The starting design is a nanobody modelled against large ribosomal subunit protein uL13, where it sits across a patch of loops and neighbouring helices.

Target sequence: MTKTTQAPEIKNYVIDASGRTLGRVASEAASVLLGKKSTSFVKYRLLPVRVTIENAQKLWLSERRIKGKDYTHYTGYPGGLRTTSMSDLIEKKGISEVIRRAVDGMLPRNKLRNERMKRLTITD

Starting nanobody: EVQLVESGGGVVQPGGSLRLSCAASGFAFKYHAMSWVRQAPGKGPEWVSSINLFGAYTMYADSVKGRFTISRDNSKNTLYLQMNSLRPEDTALYYCAKDLYKETEFDRSSQGTLVTVSS

Structure prediction before any mutation:
């Protein structure tokens, strides 16, 4: 008797952003990317999930959220801190980058973070 | 200062159409969700429709769904409401509001535009 496969297939989860708030959409995506596995399992390096967020342009985003959020980036030099408002980020890189950064901020800061972010796709 | 100026109201027969406009100034219109609210004579305010900042997501009260269309032109700082198949019960003062979402409790700061549907 042969064993069944020891790893599940990679599942694609679709999240519809239409009419939903940024925080709820990002929180749901982060939860799925974390896998929610708890039982013993043959150890693998790849996560068994992918997430697609659709209809990003249909996100509900309030003035309070837009004006209350700044993004910082450090250039690595003295005096190199840069701040971007959410409105500037939307104009320069689109709403998908706002969503991506929100999901990224909800993931644990560990060595799997970058790989998990590669499993995220956002479409308008 | 924030200003919202509605126009396009008038008297029409049942089944007729009107297009309302809301000219906005004094704030960054393109970063605000916008709504239409109406108030019939002797009644409280009723939410009609809302649109997100991109113009890509719209919502309607059940009483107007399929007959009214909300839209916006961010280059002109203008919100629109296309009203088709008008009925006598659509008679009301119509006004626009920023940042509302299915809410009817707010201080109205504009005059609105009157729509009367009668034979």
């Amino acid at each position: 008797m042969t064993k069944t496969t020891q790893a599940p297939e990679i599942k694609n989860y679709v999240i519809d952003a239409s009419g939903r708030t940024l925080g709820r959409v990002a929180s749901e995506a982060a939860s799925v990317l974390l896998g929610k596995k708890s039982t013993s399992f043959v150890k693998y390096r790849l996560l068994p999930v992918r997430v697609t967020i659709e209809n990003a342009q249909k996100l509900w985003l309030s003035e309070r959220r837009i004006k209350g959020k700044d993004y910082t980036h450090y250039t690595g030099y003295p005096g190199g801190l840069r701040t971007t408002s959410m409105s500037d980020l939307i104009e320069k890189k689109g709403i998908s980058e706002v969503i991506r950064r929100a999901v990224d901020g909800m993931l644990p800061r560990n060595k799997l973070r970058n790989e998990r972010m590669k499993r995220l796709t956002i479409t308008d | 200062e924030v200003q919202l100026v509605e126009s396009g109201g008038g008297v029409v027969q049942p089944g007729g159409s009107l297009r309302l406009s809301c000219a906005a100034s004094g704030f960054a219109f393109k970063y605000h969700a916008m709504s239409w609210v109406r108030q019939a004579p002797g009644k409280g305010p009723e939410w009609v429709s809302s649109i997100n900042l991109f113009g890509a997501y719209t919502m309607y009260a059940d009483s107007v769904k399929g007959r009214f269309t909300i839209s916006r032109d961010n280059s002109k700082n203008t919100l629109y409401l296309q009203m088709n198949s008008l009925r006598p019960e659509d008679t009301a003062l119509y006004y626009c509001a920023k940042d509302l979402y299915k809410e009817t409790e707010f201080d109205r700061s504009s005059q609105g535009t009157l729509v009367t549907v009668s034979s």

Numbering runs sequentially along each chain, not by an antibody scheme. Binder residues A33, N52, Y57, M59 and Y101 gather around the target's loop residue W60, while binder K30 and Y31 reach target E91 on a helix. All structures and binding effects here come from computed models of the complex, not from measurements. Each trial mutates the incumbent, meaning the best design so far.

## Trial 1: L53→F

Binder L53 only grazes target L61 and I66. Carrying L53→F, the binder is predicted to interact far more weakly than the incumbent. No reliable pose emerges, so perhaps the larger ring cannot be accommodated among its present neighbours.

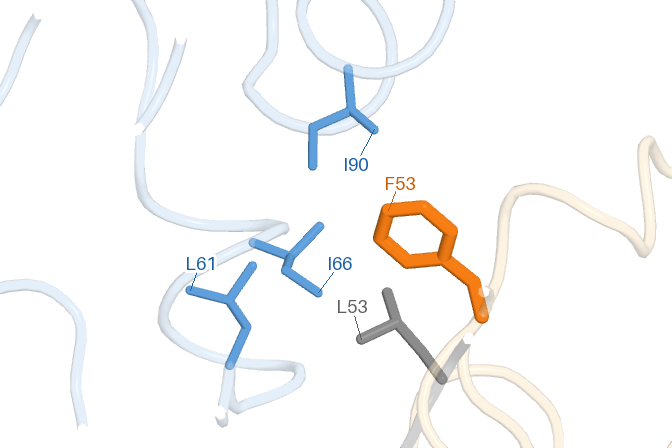
L53→F near target L61, I66 and I90, with the old side chain gray, the new one orange and target residues blue. These views use one predicted model apiece and draw its polar contacts as dashes; a bond that most other predictions lack is treated as absent in the text.

## Trial 2: Y31→S and A33→W

Binder Y31 rests on target S87 and hydrogen bonds to E91, while binder A33 lies against target W60. The variant is likely much looser than the incumbent and has no convincing placement. Tryptophan may crowd alanine's small space, but the two effects cannot be separated.

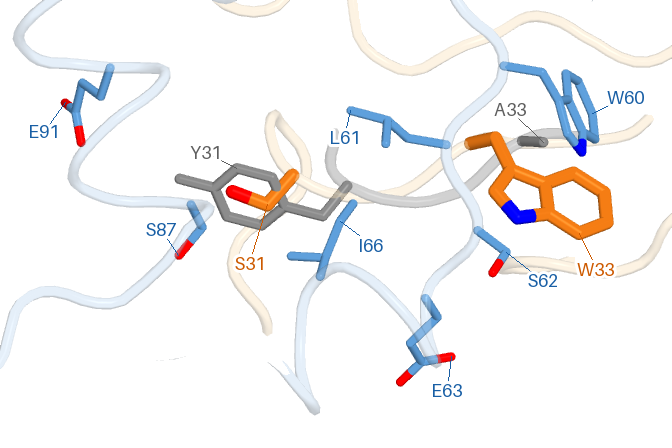
Y31→S and A33→W with target W60, S87 and E91.

## Trial 3: Y31→V and F54→N

This pair replaces Y31, the partner of target S87 and E91, and F54, which covers target Q57, I90 and I95. Once both are in, predicted affinity is far lower, and the pose is uncertain. Polar asparagine may suit the isoleucines poorly, though neither mutation is isolated.

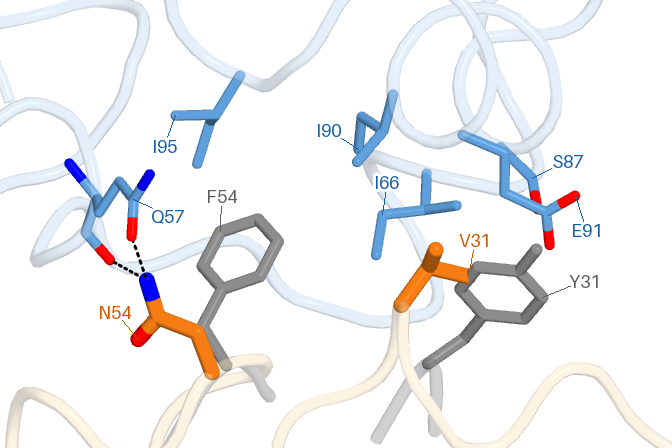
Y31→V and F54→N with target Q57, S87, I90, E91 and I95.

## Trial 4: N52→F

Binder N52 hydrogen bonds to the target backbone at Q57 and L59 and leans on W60. Consider N52→F, which sharply worsens modelled binding and leaves no dependable pose. A phenyl ring cannot make those hydrogen bonds, which plausibly explains the loss.

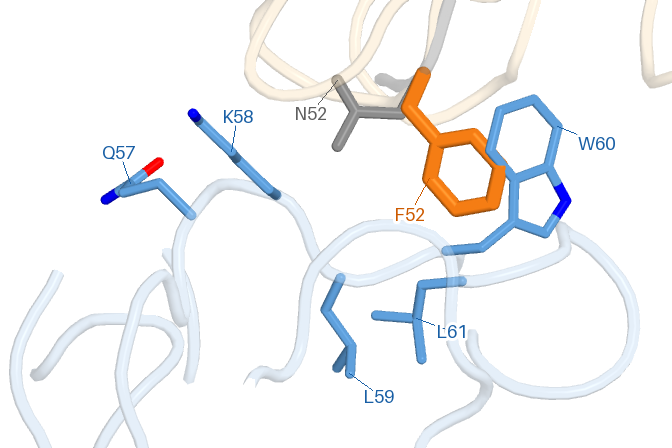
N52→F laid onto the incumbent's pose, beside target Q57, L59 and W60.

## Trial 5: N52→Q and M59→W

Both original residues touch target W60, and N52 also holds the target backbone. The computed verdict is strongly detrimental, with the complex unresolved. Glutamine's extra carbon may push the amide out of register, and the bulky tryptophan could contribute too.

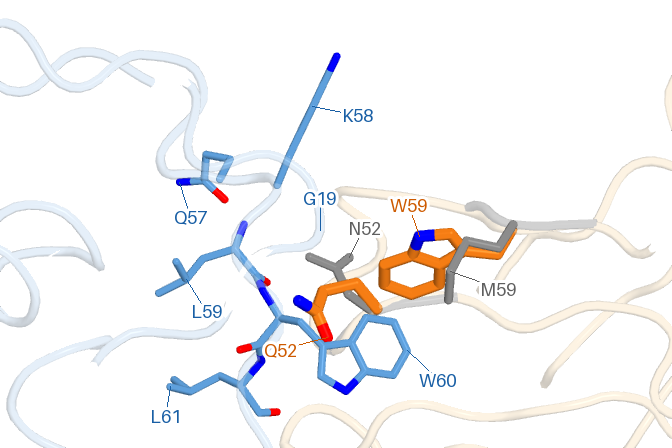
N52→Q and M59→W overlaid on the incumbent's pose, near target Q57, L59 and W60.

## Trial 6: N52→Y and F54→H

Here the backbone-binding N52 changes along with F54, the contact to target I90 and I95. Put simply, the pair is predicted to make the binder stick far less tightly. There is no trustworthy pose, possibly because polar and hydrophobic contacts are disturbed together.

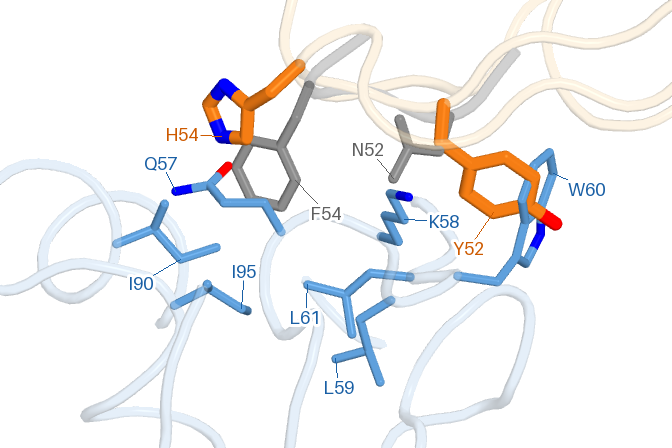
N52→Y and F54→H placed on the incumbent's pose, with target Q57, L59, I90 and I95.

## Trial 7: Y31→V and F54→G

Binder Y31 and F54 between them touch the target's helical residues S87, I90, E91 and I95. With these mutations, the modelled interaction is much weaker than the incumbent's, and no clear arrangement appears. Glycine removes a side chain and frees the backbone, which may matter, but valine's share is unknown.

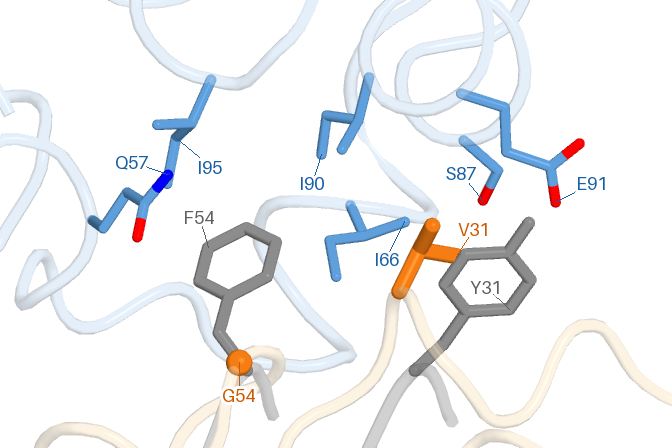
Y31→V and F54→G facing target S87, I90, E91 and I95.

## Trial 8: A56→E and Y101→I

Binder A56 sits against target Q57 and K58, and binder Y101 against target W60. This variant likely binds far more loosely. Glutamate might seem a natural partner for K58, but no credible pose shows such a pairing or reveals which mutation does the harm.

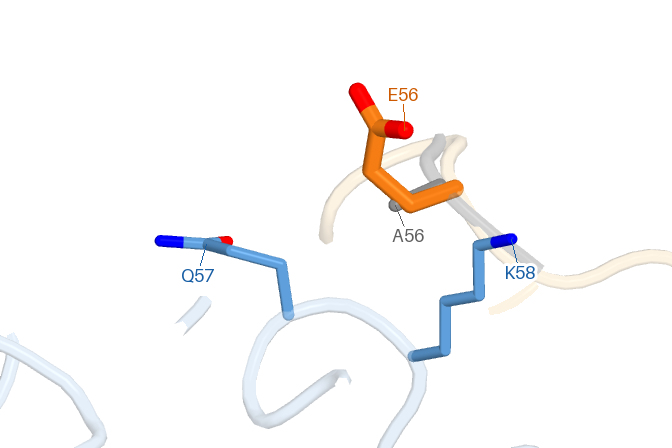
A56→E beside target Q57 and K58.

## Trial 9: N52→Y and D99→E

Binder N52 bonds to the target loop, while binder D99 lies near the similarly negative target E63. With both mutated, affinity is expected to be much lower, and the placement is doubtful. Losing asparagine could be enough, and glutamate retains the potentially repulsive charge.

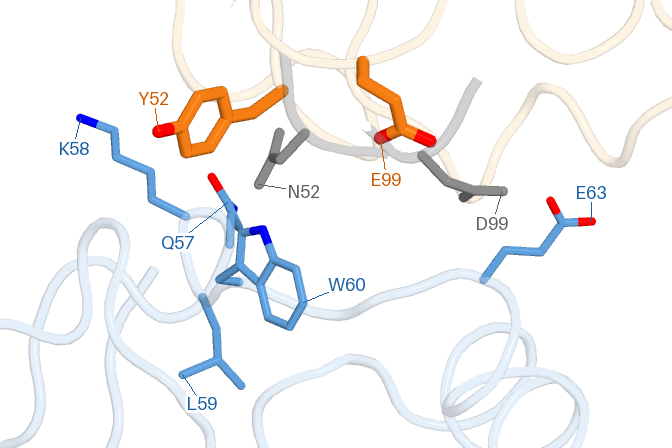
N52→Y and D99→E with target Q57, L59, W60 and E63.

## Trial 10: N52→Q and F54→M

Binder N52 and F54 both meet target Q57, by hydrogen bonding and packing respectively. These mutations preserve an amide and a hydrophobe, and they greatly worsen predicted binding. No firm pose results, suggesting that similar chemistry cannot stand in for length and shape.

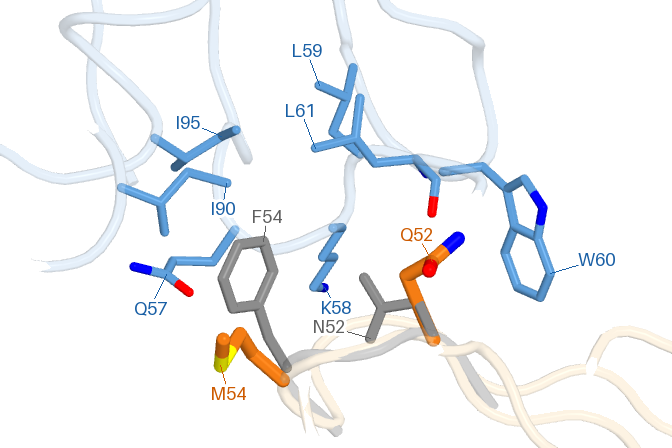
N52→Q and F54→M superimposed on the incumbent's pose, near target Q57, L59, I90 and I95.

## Trial 11: N52→G

This removes the side chain that meets target Q57, L59 and W60. The mutation is computed to be severely detrimental, with no settled pose. Glycine adds no bulk, so the likelier problem is the loss of asparagine's own contacts. The starting design remains the incumbent.

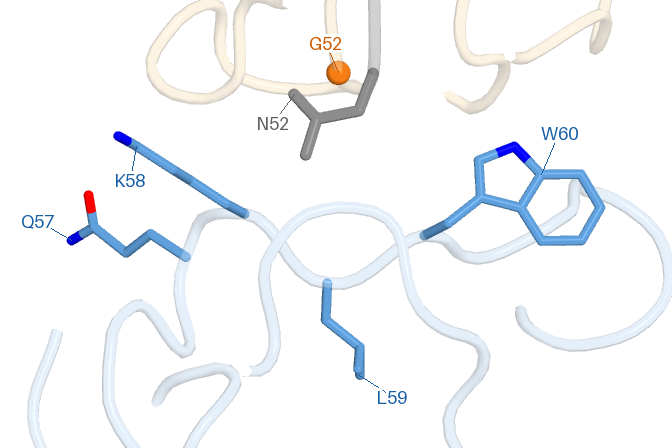
N52→G beside target Q57, K58, L59 and W60.

## Trial 12: Y101→K

Binder Y101 lies against target W60. In short, Y101→K is predicted to tighten binding, and the variant becomes the incumbent. Lysine keeps the W60 contact and adds a hydrogen bond to the backbone of target G19. Its long carbon chain probably supplies the packing while its amine reaches a carbonyl.

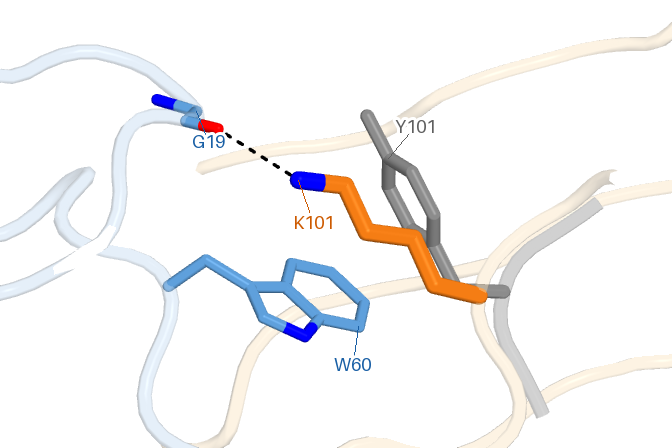
Y101→K with target G19 and W60.

## Trial 13: L53→F and T104→E

Binder L53 now rests on target L61, whereas binder T104 has no consistent target contact. Carrying both mutations, the binder forms a far weaker predicted interaction, so the incumbent stays. The unreliable pose echoes trial 1, although the added charge could also contribute.

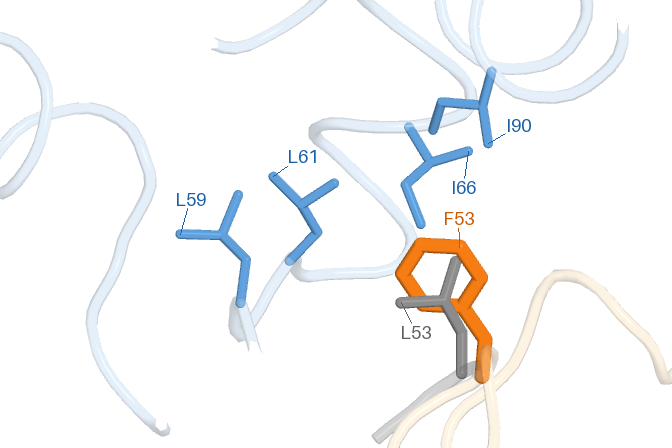
L53→F among target L59, L61, I66 and I90.

## Trial 14: Y31→V and L53→F

Binder Y31 contacts target S87 and E91, and binder L53 contacts target L61. The variant is likely tighter than the incumbent, and both mutations are carried forward with Y101→K.

V31 gives up the E91 hydrogen bond and nestles against target I66 and S87, while F53 spreads over target L59, L61 and I95. Binder F54 loses target I90 and I95, binder H32 shifts its packing from target E63 to I66, and binder N52 gains target K58. Each mutation has appeared in losing variants, so they seem to cooperate: the smaller valine may let phenylalanine reach the hydrophobic patch.

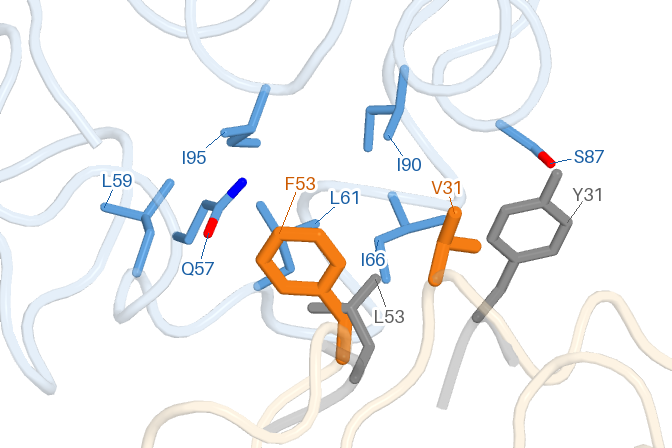
Y31→V and L53→F with target L59, L61, I66, S87 and I95.

## Trial 15: H32→S and A33→G

Binder H32 leans on target I66, and binder A33 on target W60. Once both shrink, expected affinity is higher, making this the new incumbent.

S32 only brushes target L61 and E63, but G33 forms a backbone-to-backbone hydrogen bond with L61. Binder V31 and K98 gain packing against target E63, and binder D99 against target S62, while binder Y57 and M59 let go of W60. Smaller side chains may allow the backbones to approach, though neither mutation can take sole credit.

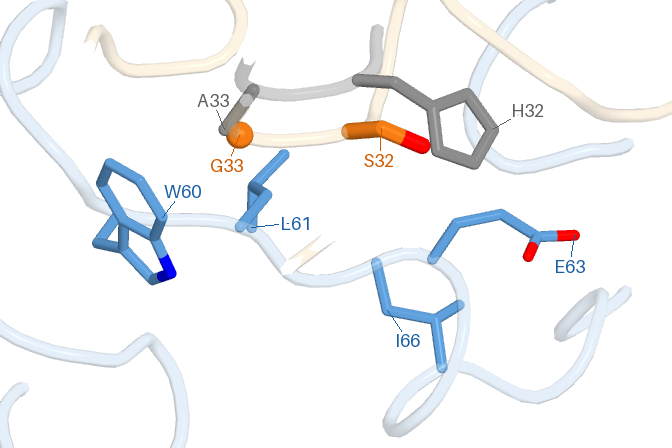
H32→S and A33→G with target W60, L61, E63 and I66.

## Trial 16: V31→S and N52→S

Binder V31 touches target E63, M86 and S87, and binder N52 still holds the target loop's backbone. This pair greatly worsens modelled binding and is dropped. With no secure pose to inspect, one guess is that serine is too short to replace asparagine, and lost valine packing may add to the cost.

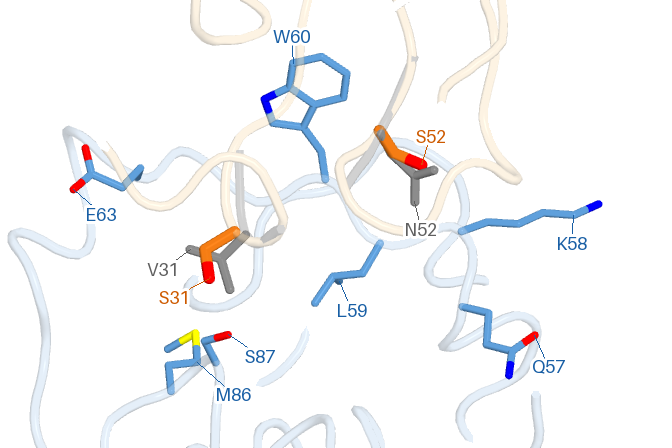
V31→S and N52→S laid onto the incumbent's pose, near target Q57, L59, M86 and S87.

## Trial 17: D99→S and L100→V

Binder D99 lies along target S62, E63 and R64, hydrogen bonding to the backbone of the latter two. Binder L100 only skims target W60. The predicted verdict is detrimental, and the incumbent stands.

S99 hardly reaches target S62, and V100 remains marginal. The salt bridge from binder K30 to target E91 also disappears, as does V31's contact with E63. Aspartate's hydrogen bonds may outweigh its repulsion from E63, although its mutation is not tested alone.

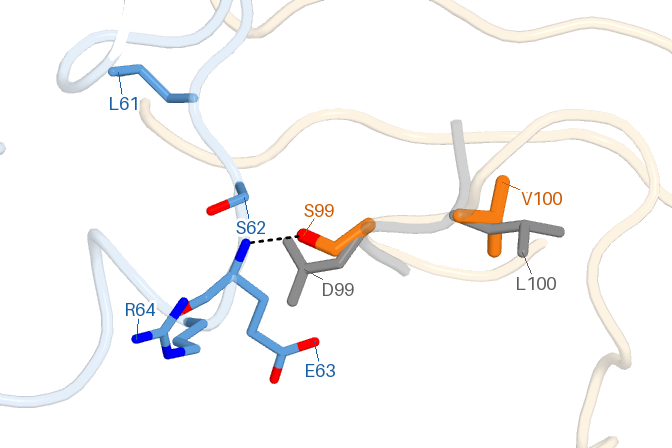
D99→S and L100→V beside target S62, E63 and R64.

## Trial 18: K30→R and D99→E

Binder K30 forms a salt bridge with target E91, and binder D99 holds the target backbone at E63 and R64. Simply put, the binder is expected to stick far less tightly, so neither mutation is kept. The pose is uncertain despite unchanged charges, hinting that geometry matters at one or both sites.

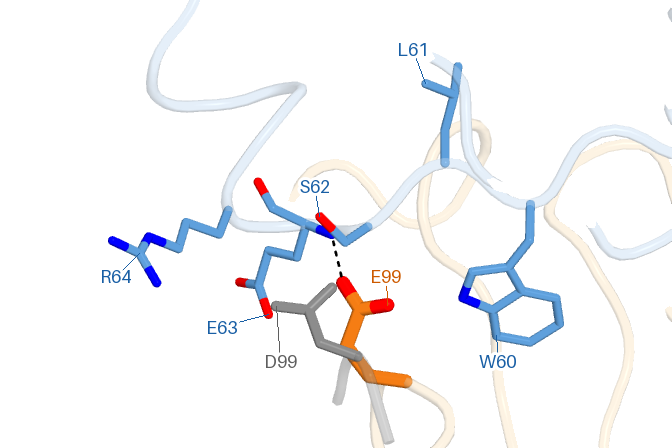
D99→E near target S62, E63 and R64.

## What the target wants

The best design comes from trial 15 and carries Y31→V, H32→S, A33→G, L53→F and Y101→K. It has a confidently modelled interface and is predicted to bind far better than the start.

Final nanobody: EVQLVESGGGVVQPGGSLRLSCAASGFAFKVSGMSWVRQAPGKGPEWVSSINFFGAYTMYADSVKGRFTISRDNSKNTLYLQMNSLRPEDTALYYCAKDLKKETEFDRSSQGTLVTVSS

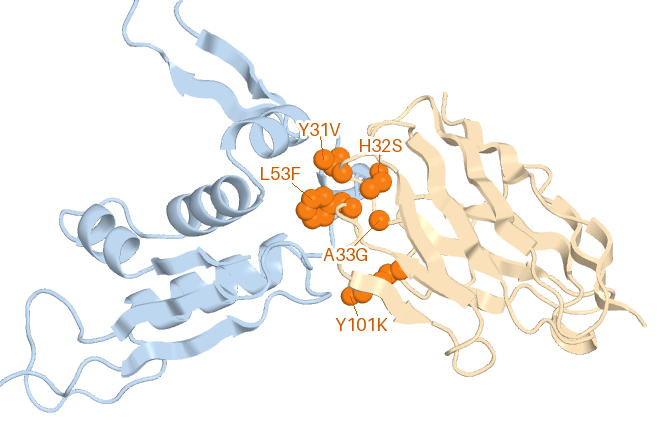
The whole final complex, with the target pale blue, the binder pale orange and side chains that differ from the start as orange spheres.

The predictions favor a binder that hydrogen bonds to the target's backbone. Binder N52 offers a short amide to Q57 and L59, D99 a short carboxylate to E63 and R64, K101 a long reach to G19, and G33 its own backbone to L61. Binder S50, N52 and K101 also flank target W60.

They also favor an aromatic residue at binder position 53 against target L59, L61, I90 and I95, paired with a compact valine at 31, along with small residues at 32 and 33. Binder lysines K30 and K98 complement target E91 and E63, while binder F54 and A56 rest on target Q57 and binder Y57 covers target S18, G19 and K58.

The clearest things to avoid are replacing N52 and introducing F53 while Y31 remains. Variants that alter F54 or D99, or enlarge position 33, also fare worse in the models, though always alongside another mutation, so those cautions are less certain.